# A two-helix minibinder against a bacterial DinB family protein

The surface we are covering is mostly one helical face of a bacterial DinB family protein. It has aromatic side chains near both ends, small and charged residues between them, and loops along its edges. Our binder, 63 residues long, lays two helices across it.

Here is the target: MASYHLEGLTTQECLWRPAAEGLHVRQTSDGNWHADWPAHEGYSLGPSSIAWLTWHMGFWWSMVLDHTLDAGTLTRESLLWPGTADGVRAQAAKLHGRWSALLEGLDDSELQATERTRWPFKDRPFGDVVAWANVELTKSAAEIGYARFLHAGSLTDADPG

And here is the starting binder: SYDREFEEMLEEMIADLRAFAERVKPHMNSGGSYARYFRAMYDDLMEDIEFLELLLRRARRER

The predicted pose of the binder on its target:
Amino acid sequence: MASYHLEGLTTQECLWRPAAEGLHVRQTSDGNWHADWPAHEGYSLGPSSIAWLTWHMGFWWSMVLDHTLDAGTLTRESLLWPGTADGVRAQAAKLHGRWSALLEGLDDSELQATERTRWPFKDRPFGDVVAWANVELTKSAAEIGYARFLHAGSLTDADPG
Amino acid sequence: SYDREFEEMLEEMIADLRAFAERVKPHMNSGGSYARYFRAMYDDLMEDIEFLELLLRRARRER
Repeated sequence: MASYHLEGLTTQECLWRPAAEGLHVRQTSDGNWHADWPAHEGYSLGPSSIAWLTWHMGFWWSMVLDHTLDAGTLTRESLLWPGTADGVRAQAAKLHGRWSALLEGLDDSELQATERTRWPFKDRPFGDVVAWANVELTKSAAEIGYARFLHAGSLTDADPG
Repeated sequence: SYDREFEEMLEEMIADLRAFAERVKPHMNSGGSYARYFRAMYDDLMEDIEFLELLLRRARRER
């Protein structure tokens, strides 16, 4: 689902802002790309850029995998936007592969277990984390698809051809 | 930080999905070439909302 919306994505398209105050990414002097984080609610700011949306997908997906399978030391601040559309596709493919492998290995007792549930919440059956992640992924895919639709419309309006 | 109570996080996700679904809704009825694409997107969003509301009701009962 999410990989479908990343086909043909360009870096310039990622950095296009559909709303002047919508969530975005910014490059610091070291060349790294850092994402905005809302102090309050985000949807009052207008649509986020594809760069931010793809960063957000990488963020929650990396966090849940790290806190489930790895050391659990990743932080929101350490998770960067990859900087290019090719980097976004590569990151998504890697996260998808790790996530799929995790799901294929689960049985009913592991889905009912609460000790695996460490992020984004705790003390819930791991099946709730899986359900949450599926919703996050569907939402991310829809938001990216919509932003690409808006971008395509902006090009038609500016360059009717 | 990412630390939120489960119920509060579900409520925020539902609100976000509802707001986004409202932005999508006009496009699925437009009669243009993208209408089926947006219909599918809208249906997916509404399924997610329904599912999150079930999780929220279950979490509230257990509290």

Every structure and binding effect I describe is computed; none is measured. Each candidate adds mutations to the best design so far, which I call the template.

## The aromatic ends and the middle of the face

We begin with Phe20 to Leu and Tyr37 to Phe, and the resulting binder is predicted to be far looser than the template. The binder's Phe20 normally lies against the target's Ala142, Glu143 and Tyr146, while its Tyr37 hydrogen-bonds to the target's His5. Leucine offers less surface and phenylalanine lacks the hydroxyl, so either could matter. The candidate has no reliable placement, which leaves its contacts unknown.

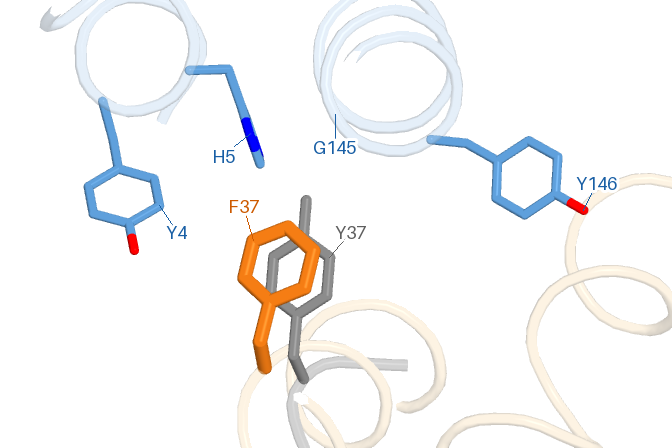
Tyr37 to Phe near the target's Tyr4, His5 and Tyr146, with the old side chain gray, the new one orange and target residues blue. Each close-up shows one of several predicted models, with close polar atoms joined by dashes; some don't hold up in repeat predictions, and the text doesn't count them.

In comparison to the template, the binder carrying Met41 to Phe and Arg58 to Gln shows a large predicted loss of affinity. Its docking is uncertain too. A rigid ring may fit poorly where flexible methionine meets the target's Ala142, and neutral glutamine cannot keep arginine's salt bridge to the target's Asp128.

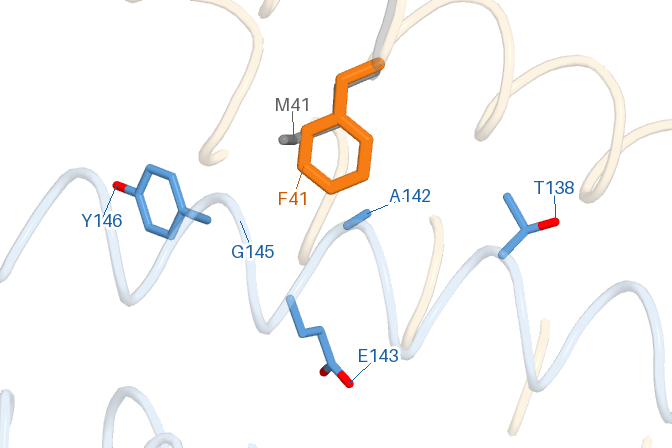
Met41 to Phe, laid onto the earlier pose, near the target's Thr138, Ala142 and Tyr146.

Here's my read on Tyr2 to Ala with Leu17 to Ala: probably a loss in affinity, as modelled. Position 2 picks up a contact with the target's Lys122, but position 17 no longer reaches the target's Lys139. I suspect leucine's hold on that long side chain is worth more.

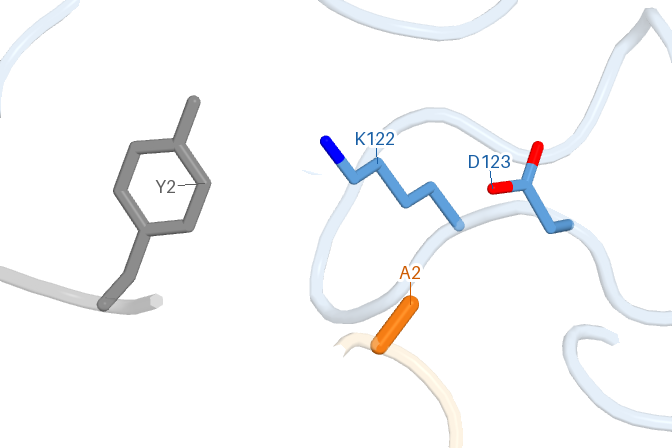
Tyr2 to Ala, with the old binder laid onto the new pose, near the target's Lys122 and Asp123.

So, Asp48 to Leu with Glu62 to Lys versus the template: the variant is expected to bind far more weakly, and it finds no dependable position. In the template, Asp48 sits against the target's Val135 and Thr138, and Glu62 pairs with the target's Arg124. Lysine would turn that attraction into repulsion, though leucine may share the blame.

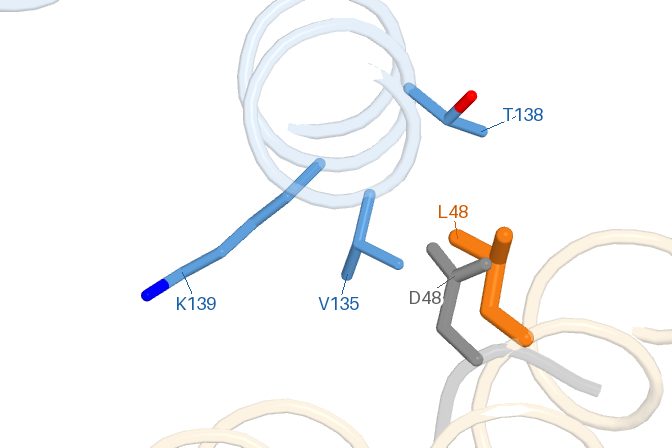
Asp48 to Leu near the target's Val135, Thr138 and Lys139.

## The Arg124 loop and the opposite edge

Now it is Phe6 to Tyr with Arg23 to Gln under evaluation, and the result is a tighter predicted binder. Tyr6 keeps a ring against the target's Phe121 and Arg124, bringing a hydroxyl to a charged neighborhood, although the contact with the target's Asp128 drops away. Gln23 only grazes the target's Tyr146, much as arginine does. The contacts don't explain the gain. Both mutations go into the template.

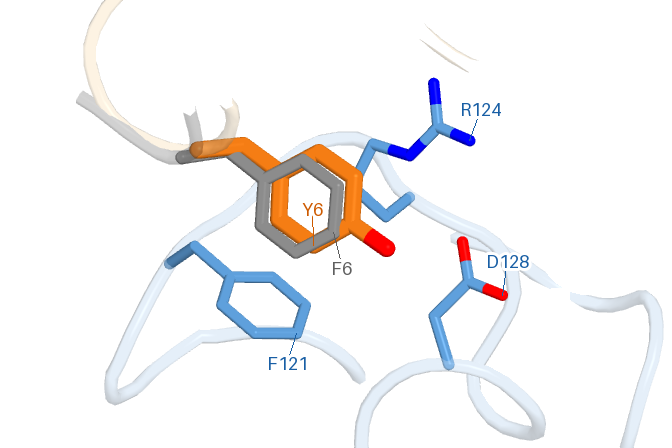
Phe6 to Tyr near the target's Phe121, Arg124 and Asp128.

Compared with this new template, the binder carrying Tyr37 to Leu and Glu62 to Lys loses a great deal of predicted affinity. No trustworthy complex emerges. Leucine removes the ring that rests on the target's His5, and lysine again puts a positive charge where the target's Arg124 has an acidic partner.

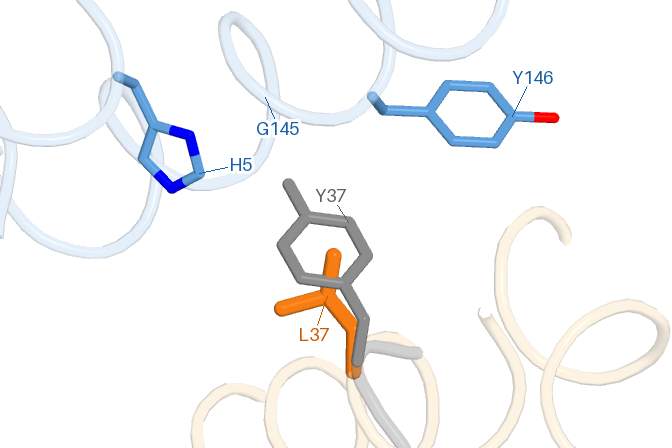
Tyr37 to Leu near the target's His5, Gly145 and Tyr146.

My read on Asp3 to Glu with His27 to Asn: probably no real difference in computed affinity. Glu3 lets go of the salt bridge to the target's Arg124. Asn27 merely brushes the target's Tyr146 and Phe149, where histidine offers a hydrogen bond and ring contact. The binder's Tyr2 gains a contact with the target's Asp123, which may compensate, but we keep the template.

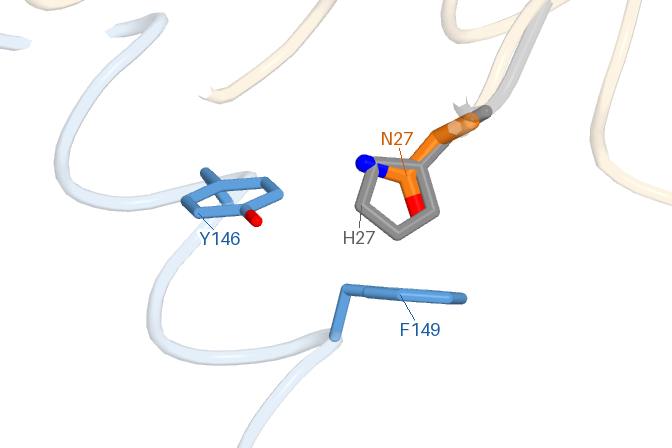
His27 to Asn near the target's Tyr146 and Phe149.

## Around Val135 and the aromatic patches

So, Asp48 to Ser with Glu62 to Gln: the variant is predicted to bind much more weakly than the template, with no clear placement. Serine shortens the side chain against the target's Val135, and glutamine gives up the salt bridge to the target's Arg124. Even without a charge reversal, this pair of positions looks sensitive.

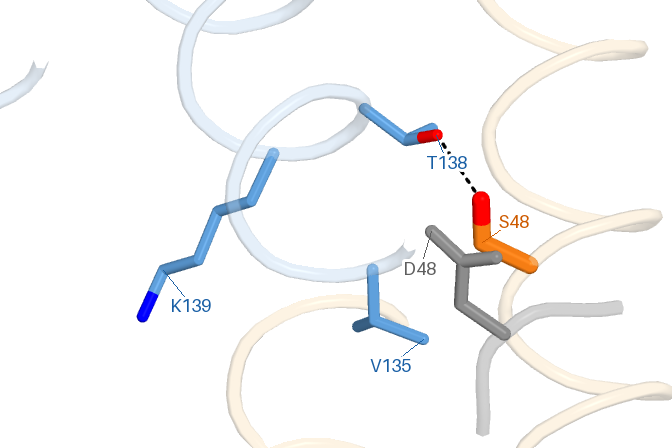
Asp48 to Ser near the target's Val135, Thr138 and Lys139.

Next it is Phe38 to Ala with Asp48 to Gly, and the modelled binder is far looser than the template. Ala38 loses the ring's contacts with the target's Tyr146 and Phe149, and Gly48 hardly reaches its Val135. Elsewhere, the binder's Leu45 meets the target's Ala142, but Met9 leaves the target's Trp132. Lost packing is a plausible cause, and glycine may also loosen the helix.

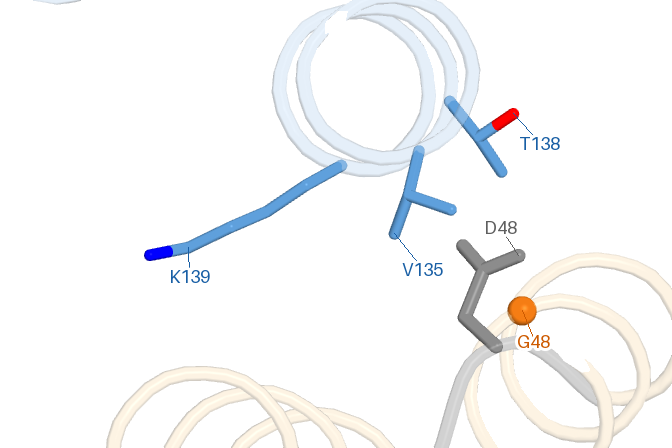
Asp48 to Gly near the target's Val135, Thr138 and Lys139.

Relative to the template, the binder carrying Tyr6 to Trp and Tyr34 to Pro shows a drop in predicted affinity. Trp6 keeps the target's Phe121 and Arg124 and adds its Asp128. Pro34, however, retains only a faint touch on the target's Phe149. Losing that aromatic pairing seems the likelier cause.

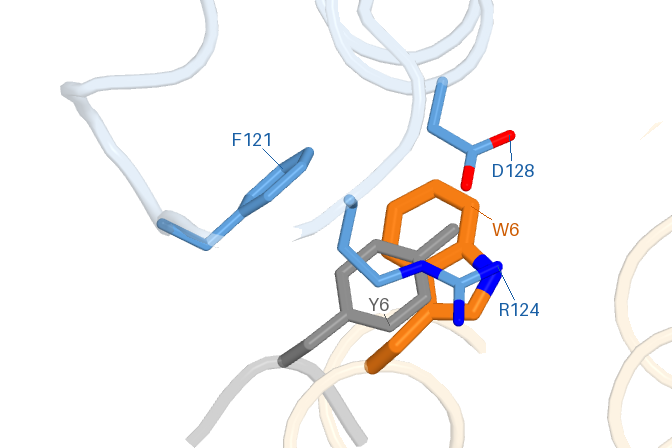
Tyr6 to Trp near the target's Phe121, Arg124 and Asp128.

Here's how I read Met9 to Phe with Met41 to Asp: probably a gain in predicted affinity. Phe9 meets the same target residues as methionine, Pro120, Phe121 and Trp132, and a ring may suit those ring-shaped neighbors better. Asp41 stays against the target's Ala142. Meanwhile, the binder's Tyr6 gains a hydrogen bond to the target's Asp128, and its Asp16 loses a salt bridge to the target's Lys139. We carry both mutations forward without knowing their separate shares.

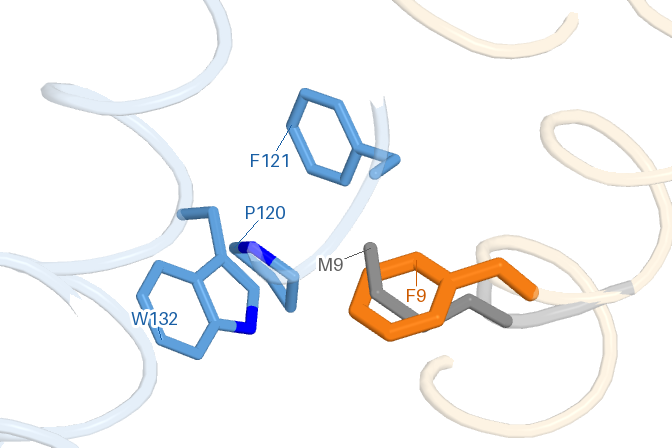
Met9 to Phe near the target's Pro120, Phe121 and Trp132.

So, Met13 to Ala with Asp48 to Asn versus the updated template: predicted binding is far weaker, and the docking is unresolved. Alanine is presumably too short to replace methionine across the target's Trp132, Val135 and Glu136. Asparagine keeps aspartate's size but drops its charge, which could weaken the hydrogen bond Asp48 now makes to the target's Thr138.

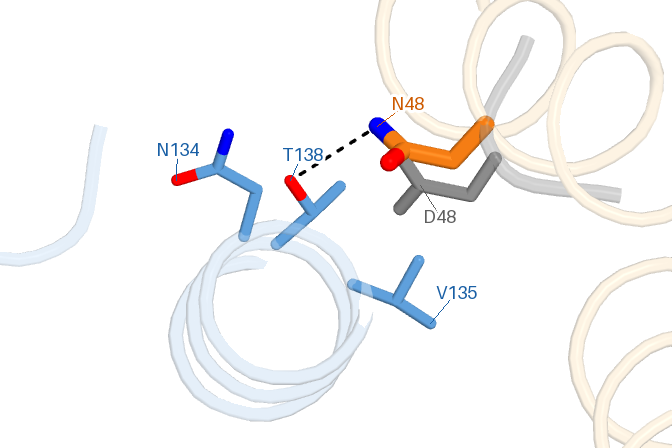
Asp48 to Asn near the target's Asn134, Val135 and Thr138.

We turn to Glu12 to Ala with Leu52 to Arg, and the result is a much looser predicted binder that cannot be placed reliably. Removing the binder's Glu12 ought to ease repulsion from the target's Glu41. My suspicion therefore falls on Arg52, which brings a long, charged side chain to where leucine covers the target's hydrophobic Val135.

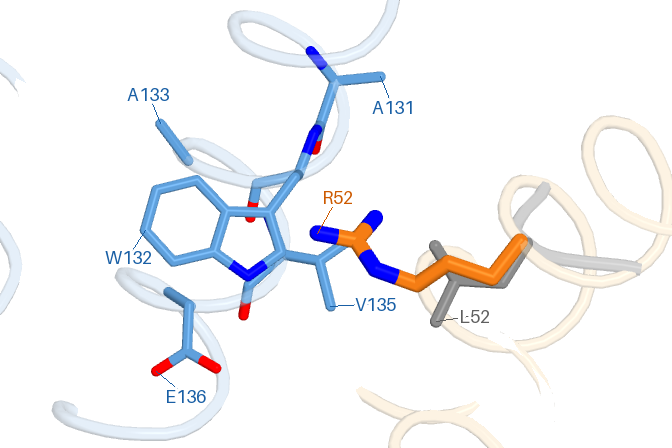
Leu52 to Arg, laid onto the earlier pose, near the target's Ala131, Trp132 and Val135.

## The Phe149 end, the Trp132 patch and Ala142

In comparison to the template, the binder carrying Glu22 to Asn and Tyr34 to Trp shows a predicted gain in affinity. Position 22 makes no lasting target contact either way. Tyr34 touches only the target's Phe149, whereas the broader tryptophan also reaches Arg148 and Ala152, which may explain the gain. The binder's Gln23 also acquires a hydrogen bond to the target's Tyr146. Both mutations join the template.

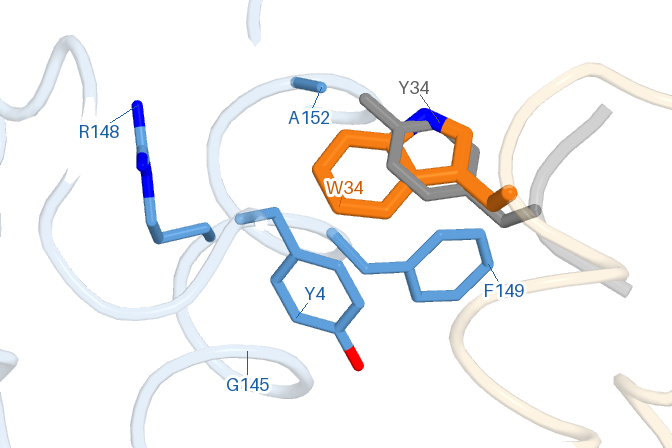
Tyr34 to Trp near the target's Arg148, Phe149 and Ala152.

My read on Phe9 to Met with His27 to Val: probably a loss in modelled affinity. Met9 no longer reaches the target's Trp132. Val27 keeps the target's Phe149 but loses Tyr146, hydrogen bond included. The binder's Tyr6 also parts from the target's Asp128, and the returning salt bridge between binder Asp16 and target Lys139 apparently cannot make up for these losses.

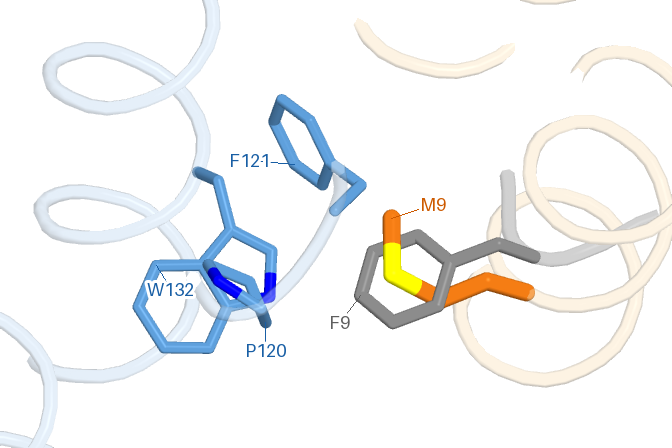
Phe9 to Met near the target's Pro120, Phe121 and Trp132.

So, Asp41 to Leu with Arg58 to Ala versus the template: the variant is expected to bind far more weakly. Leu41 still touches the target's Ala142 but cannot make the hydrogen bond that aspartate now offers the target's Tyr4. Ala58 abandons the salt bridge to the target's Asp128. Those polar links seem to outweigh any relief from removing a positive charge beside the target's Arg124.

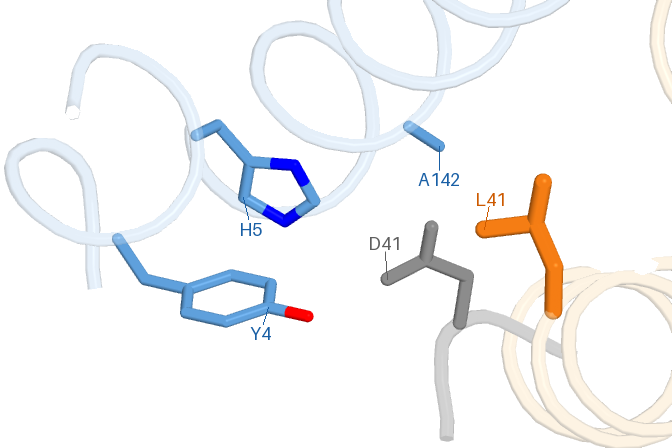
Asp41 to Leu near the target's Tyr4, His5 and Ala142.

Now it is Phe9 to Leu with Leu45 to Tyr, and the predicted binder is far looser than the template. Leu9 keeps the target's Pro120 and Phe121 but misses Trp132. Tyr45 gains the target's Ala142, while the binder's Gln23 loses its hydrogen bond to the target's Tyr146 and Leu17 leaves the target's Val135. The bulky tyrosine may be nudging the helices out of place.

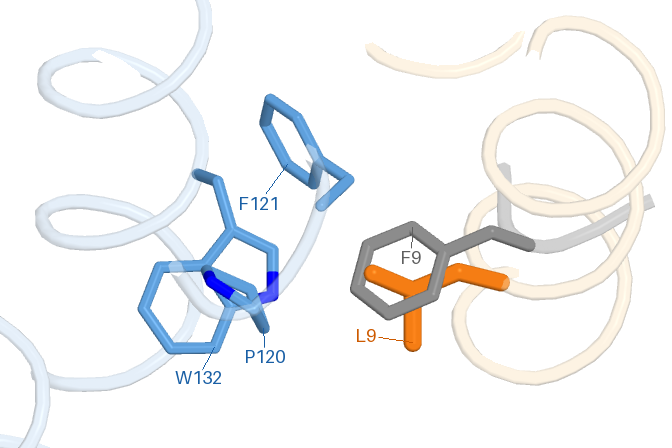
Phe9 to Leu near the target's Pro120, Phe121 and Trp132.

## What this surface wants

The best design combines Phe6 to Tyr, Met9 to Phe, Glu22 to Asn, Arg23 to Gln, Tyr34 to Trp and Met41 to Asp. It is predicted to bind far better than the start, with a confidently modelled interface.

Its sequence is: SYDREYEEFLEEMIADLRAFANQVKPHMNSGGSWARYFRADYDDLMEDIEFLELLLRRARRER

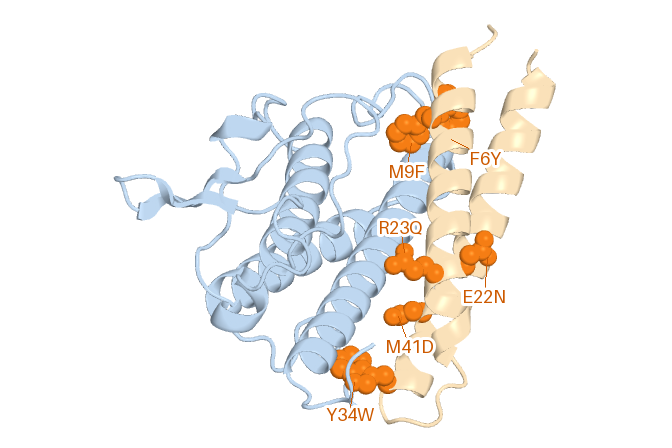
The whole final complex, with the target pale blue, the binder pale orange and side chains that differ from the start as orange spheres.

Since every mutation comes with a partner, the lessons for single positions are inferences. The predictions favor aromatic binder residues at both ends: Tyr6 and Phe9 at the target's Phe121 and Trp132 patch, and Phe20, Trp34 and Phe38 around its Tyr146 and Phe149, with Tyr37 beside the target's N-terminal loop. In between, they favor hydrophobic Met13, Leu17 and Leu52 over the target's Val135.

They also favor well-placed polar partners. The binder's Asp41 and Asp48 hydrogen-bond to the target's Tyr4 and Thr138, and its Gln23 and His27 to the target's Tyr146, though asparagine seems tolerable at 27. Its Arg58 and Glu62 form salt bridges with the target's Asp128 and Arg124.

The predictions argue against shrinking the main hydrophobic side chains, putting arginine at 52 or bulky hydrophobic groups at 41 and 45, and giving up the charges at 48, 58 and 62.